# Fitting a nanobody to a DUF3219 protein

The site on this DUF3219 domain-containing protein from Bacillaceae poses a mixed chemical problem. Tyrosine rings and aliphatic side chains lie among threonines, histidines and asparagines, so a binder must cover greasy surface without stranding polar groups.

Target sequence: MKQNLFINDFKIEAEQIMHQFVEKDGRKVNKLTIDFIVSHEDYHDVTTLLYKNNFDVKVPDSNLSFQAKISNYATSITNLYEENSKGTFHLELQEM

Starting nanobody: QVQLQESGGGLVQAGGSLRLSCAASGSIDSRTIWTWYRQAPGKQREWVATMLFDIGAFYASSVEGRFTLSRDNAKNTVYLQMNSLKPEDTAVYYCNLLQEFKEYWGQGTQVTVSS

All structures and binding outcomes here are computed, not measured. Numbering runs sequentially along each chain, not by an antibody scheme. Each mutant of the binder is compared with the template, the best design so far.

## K102R

Binder K102, in CDR3, has no steady target contact. Would K102R tighten or loosen the grip?

Result: Neither, the prediction suggests, so the template stays. Arginine reaches target N79 and Y81 without evident benefit.

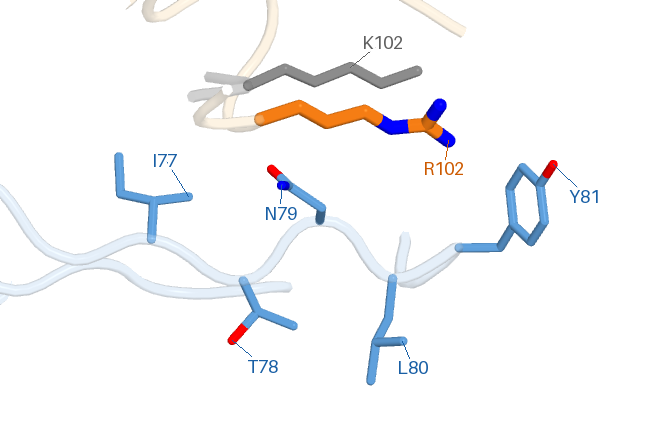
K102R beside target N79 and Y81, with the old side chain gray, the new one orange and target residues blue. Dashes in these pictures mark polar contacts in a single prediction; the discussion ignores those that don't recur across predictions.

## T50L

Binder T50, in CDR2, grazes target Y73. Is T50L good or bad news for binding?

Result: Good news: predicted binding rises, and this mutant becomes the template. Leucine lies against target I70 and Y73, probably covering this greasy strand surface better than the small, polar threonine.

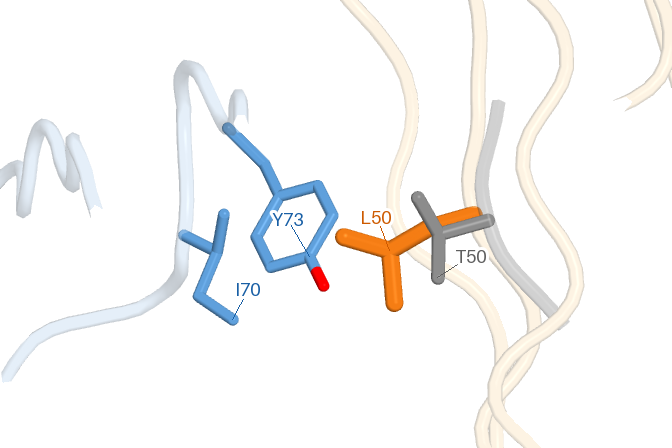
T50L beside target I70 and Y73.

## F101G

Binder F101, in CDR3, nestles among target residues including V38, H40, Y43 and I77. With F101G, is binding tightened or loosened?

Result: Seemingly neither, as modelled, and the template keeps phenylalanine. The glycine backbone hydrogen-bonds to target Y43 and the L80 backbone, perhaps offsetting the lost ring.

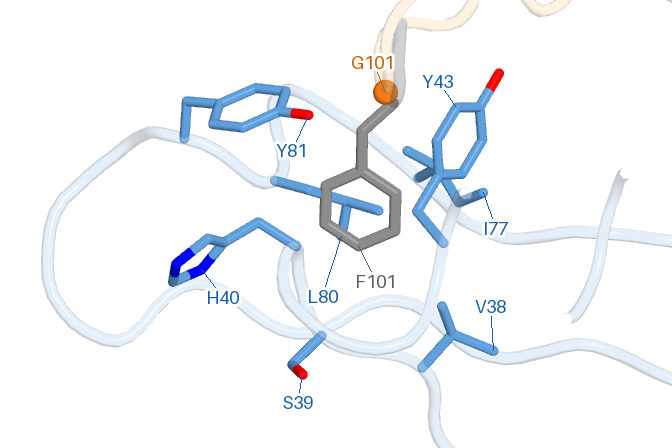
F101G among target V38, H40, Y43, I77 and L80.

## L50Y, F53P and G56N

In binder CDR2, L50 touches target I70 and Y73, F53 meets target Y51, and G56 brushes target N53. Gain, loss or no change from L50Y, F53P and G56N?

Result: A large predicted loss, so the template stays. The mutant cannot be placed reliably on the target. Crowding by tyrosine or a reshaped loop could be responsible, but no mutation can be singled out.

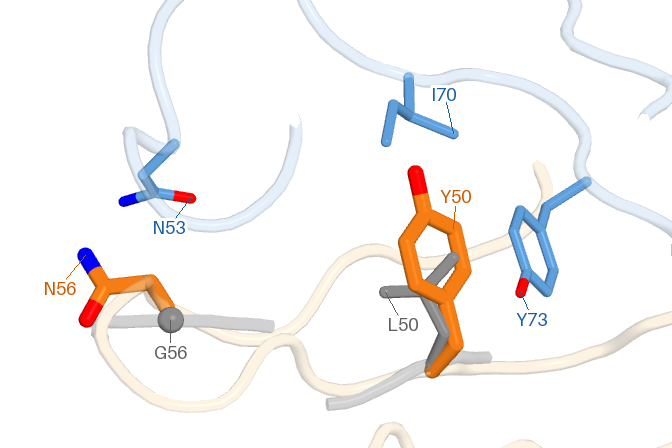
L50Y and G56N laid onto the template's pose, near target N53, I70 and Y73.

## L52T

Binder L52, in CDR2, rests on the target's L50. In which direction does L52T push binding?

Result: Nowhere; predicted binding stays put, as does the template. Threonine touches target L50 and Y51, while binder I55 loses that tyrosine, possibly an even trade.

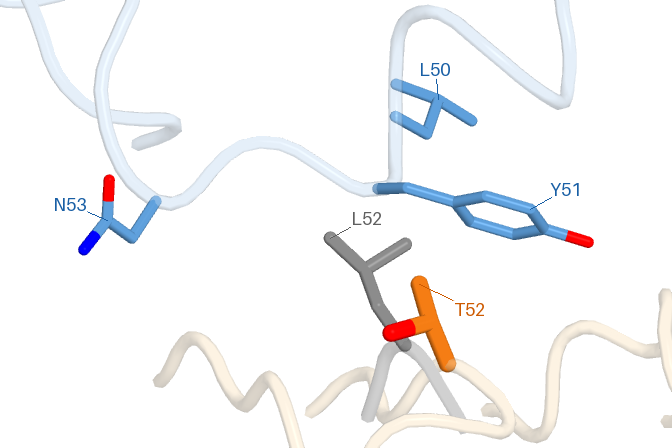
L52T near target L50, Y51 and N53.

## R31H, Y59W and E103L

Binder R31 (CDR1) hydrogen-bonds to target T47 and T48, Y59 (CDR2) grazes target I70, and E103 (CDR3) hydrogen-bonds to target T75 and the I77 backbone. Would R31H, Y59W and E103L tighten or loosen the grip?

Result: Loosen it, by prediction, so none is kept. Histidine bonds to target T48 but not T47, tryptophan finds no steady partner, and leucine forfeits both of glutamate's bonds. Lost polar contacts are a plausible shared cause.

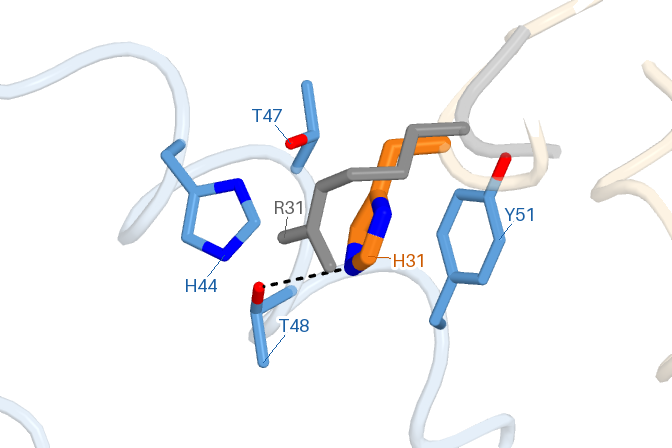
R31H near target H44, T47, T48 and Y51.

## F53Y

Binder F53 leans on target Y51. Is F53Y good or bad news for binding?

Result: Neutral news, as computed, and the template stands. Tyrosine keeps the same contact, and its hydroxyl appears to add little.

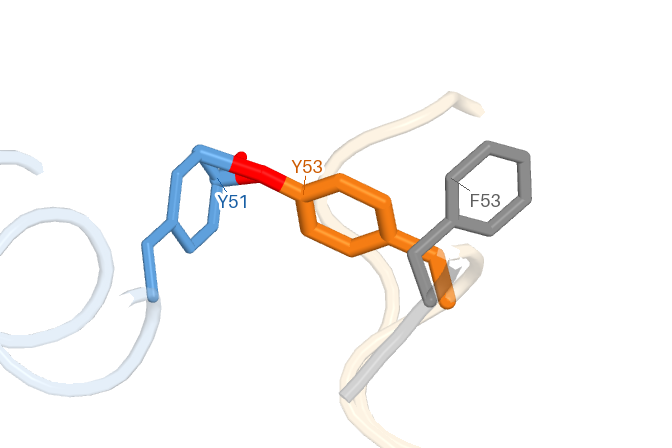
F53Y beside target Y51.

## K102R alongside T50L

Binder K102 still lacks a steady partner in the template carrying T50L. With K102R, is binding tightened or loosened?

Result: Tightened, by the look of the prediction, and arginine joins the template. It touches target N79, while binder F101 gains a backbone hydrogen bond to target Y43. Since this mutation is neutral in the starting design, its benefit may depend on how the surrounding interface settles.

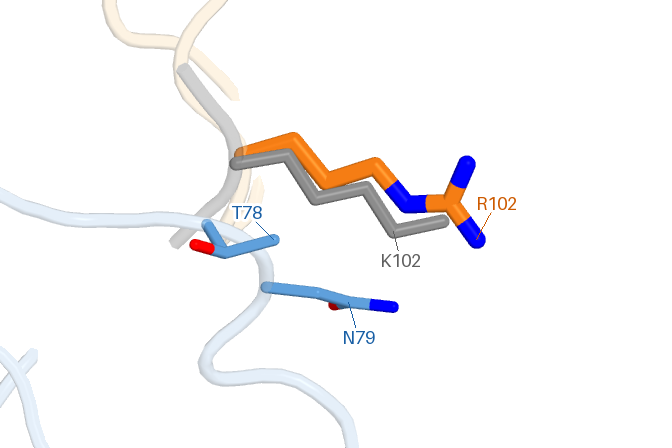
K102R near target T78 and N79.

## E100S

Binder E100, in CDR3, hydrogen-bonds through its backbone to target Y43. Gain, loss or no change from E100S?

Result: A predicted loss, so the template stays. Serine only skims that tyrosine. Because the lost bond belongs to the backbone, a shift of the loop seems likely.

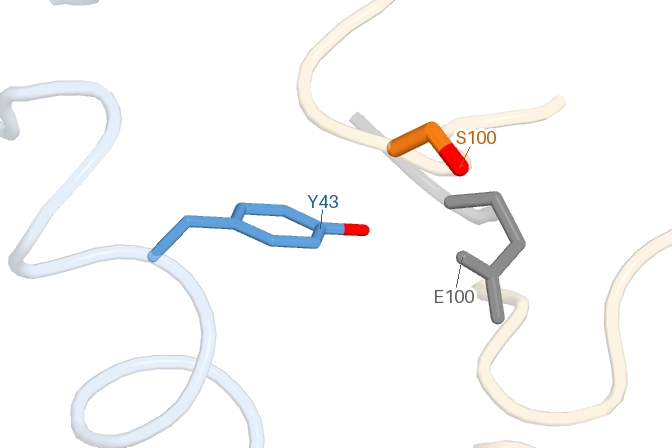
E100S beside target Y43.

## R31F

Binder R31 hydrogen-bonds to T47 and T48 on the target helix. In which direction does R31F push binding?

Result: Steeply downward, as modelled, so arginine stays. Phenylalanine touches target H44 and Y51, but that packing apparently cannot replace bonds to the threonines.

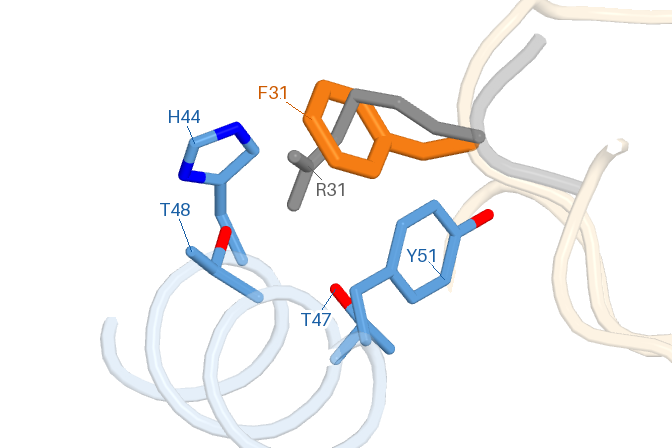
R31F near target H44, T47, T48 and Y51.

## R102Q

Binder R102 lies against target N79. Would R102Q tighten or loosen the grip?

Result: Likely neither, by computation, and the template keeps arginine. Glutamine only brushes target I77, T78 and N79, suggesting that positive charge is not essential here.

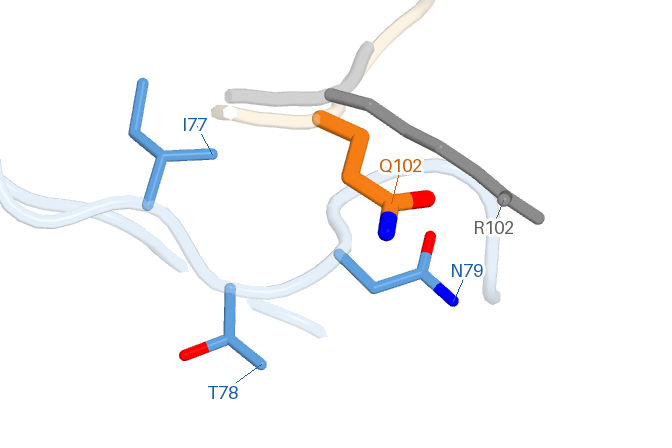
R102Q near target I77, T78 and N79.

## L52W, F58I and E100S

Binder L52 touches target L50, binder F58 (CDR2) touches target F55, K69 and I70, and binder E100 makes its backbone bond to target Y43. Are L52W, F58I and E100S good or bad news?

Result: Good news: predicted binding rises, and all three enter the template. Tryptophan spans target L50 and Y51, isoleucine meets target N53 and I70, and serine again skims target Y43. As E100S alone is unfavorable, the CDR2 pair probably supplies the gain, though their shares are unknown.

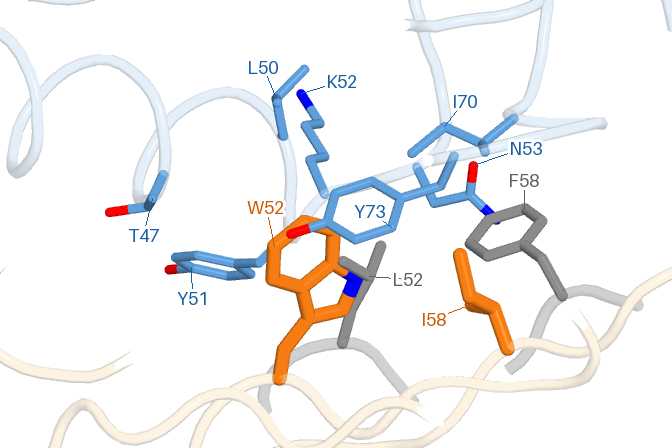
L52W and F58I near target L50, Y51, N53 and I70.

## F53W

Binder F53 now touches target T47 and Y51. With F53W, is binding tightened or loosened?

Result: Tightened, the prediction indicates, and tryptophan joins the template. Its partners are unchanged, so the contacts do not explain the gain, although the larger ring may cover them more fully.

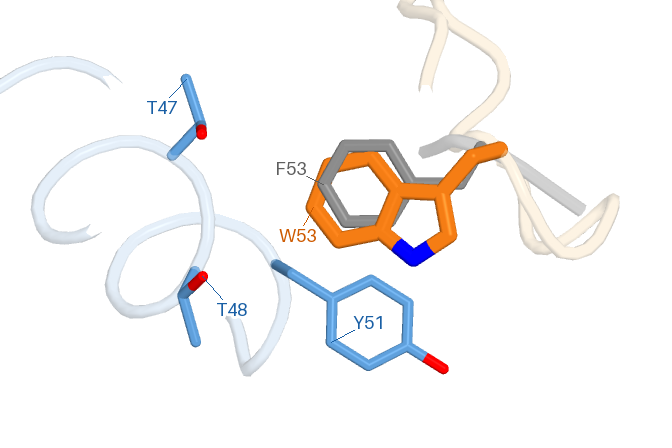
F53W near target T47, T48 and Y51.

## L50F

Binder L50 now rests on target Y73. Gain, loss or no change from L50F?

Result: A large computed loss, so leucine stays. Phenylalanine reaches target I70 as well as Y73, but binder R31 loses hydrogen bonds to target H44 and T47. The rigid ring may nudge the binder out of position.

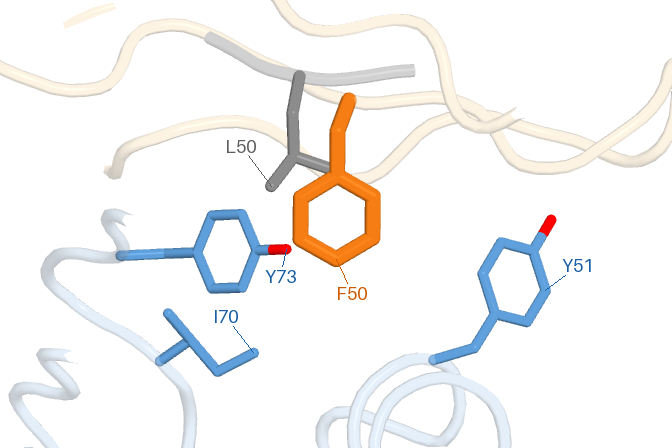
L50F near target Y51, I70 and Y73.

## I33V, S100D and E103D

Binder I33 (CDR1) touches target T47, S100 skims target Y43, and E103 hydrogen-bonds to target T75, I77 and N79. In which direction do I33V, S100D and E103D push binding?

Result: Far downward, by prediction, and none is kept. Valine scarcely reaches target T47, and binder D100 only grazes target H40 and Y43. Binder D103 keeps the bonds to target T75 and I77 but loses its backbone bond to N79. Shorter reach or added charge could contribute.

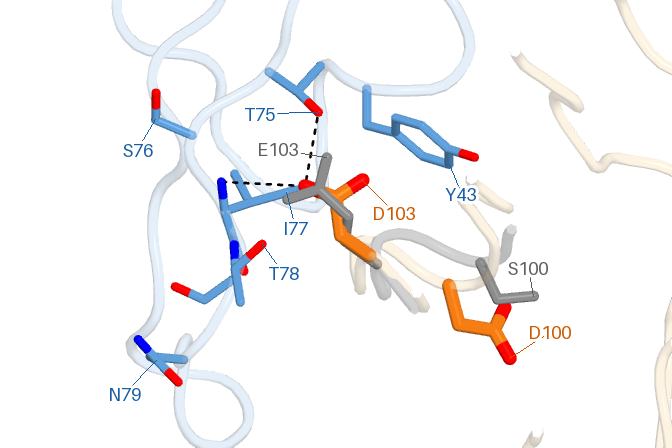
E103D and S100D near target Y43, T75, I77 and N79.

## L50A

Binder L50 sits against target Y73. Would L50A tighten or loosen the grip?

Result: Loosen it greatly, as modelled, so the template stands. Alanine makes no steady contact, and binder T35, W53 and I58 lose target Y73, Y51 and I70, respectively. It probably leaves a gap that unsettles neighboring packing.

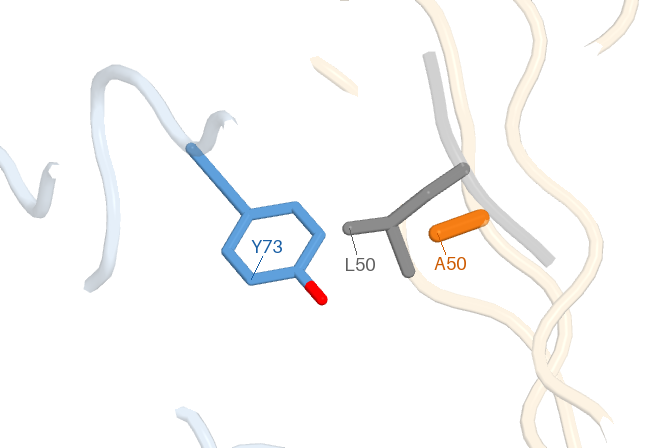
L50A beside target Y73.

## D54Y

Binder D54, in CDR2, touches and hydrogen-bonds to target Y51. Is D54Y good or bad news for binding?

Result: Bad news: predicted binding suffers heavily, so aspartate stays. The new tyrosine finds no steady partner, suggesting that a compact hydrogen-bond acceptor suits this spot better.

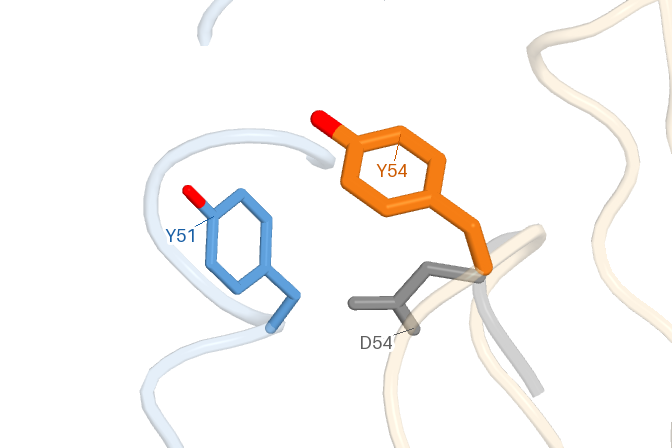
D54Y beside target Y51.

## The resulting design

The best design is the template carrying T50L, L52W, F53W, F58I, E100S and K102R. It is predicted to bind far better than the start, with a confidently modelled interface.

Final sequence: QVQLQESGGGLVQAGGSLRLSCAASGSIDSRTIWTWYRQAPGKQREWVALMWWDIGAIYASSVEGRFTLSRDNAKNTVYLQMNSLKPEDTAVYYCNLLQSFREYWGQGTQVTVSS

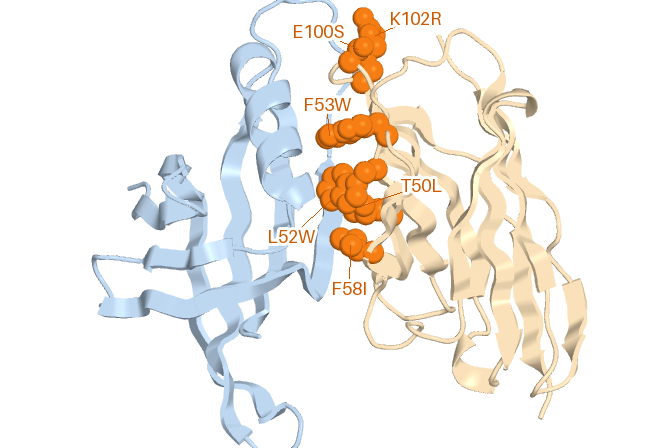
The whole final complex, target pale blue and binder pale orange, with side chains that differ from the start as orange spheres.

## What does this target want from a binder?

The predictions favor well-fitted hydrophobic packing flanked by hydrogen bonds. Binder position 50 calls for a medium aliphatic side chain against target Y73: leucine beats threonine, while alanine and phenylalanine fare far worse than leucine. The target helix around Y51 welcomes tryptophan at binder position 53, and binder W52 and I58 are favored as part of a combination.

Among polar contacts, the predictions favor keeping binder R31 against target H44, T47 and T48, and binder D54 against target Y51. Binder E103 probably matters at target T75 and I77, though it changes only in combined mutants. Arginine or glutamine serves at binder position 102, and F101 tolerates glycine despite its broad contacts.

The changes to avoid, by these predictions, are overfilling or emptying binder position 50, introducing E100S alone, and trading the hydrogen bonds of binder R31 or D54 for aromatic bulk.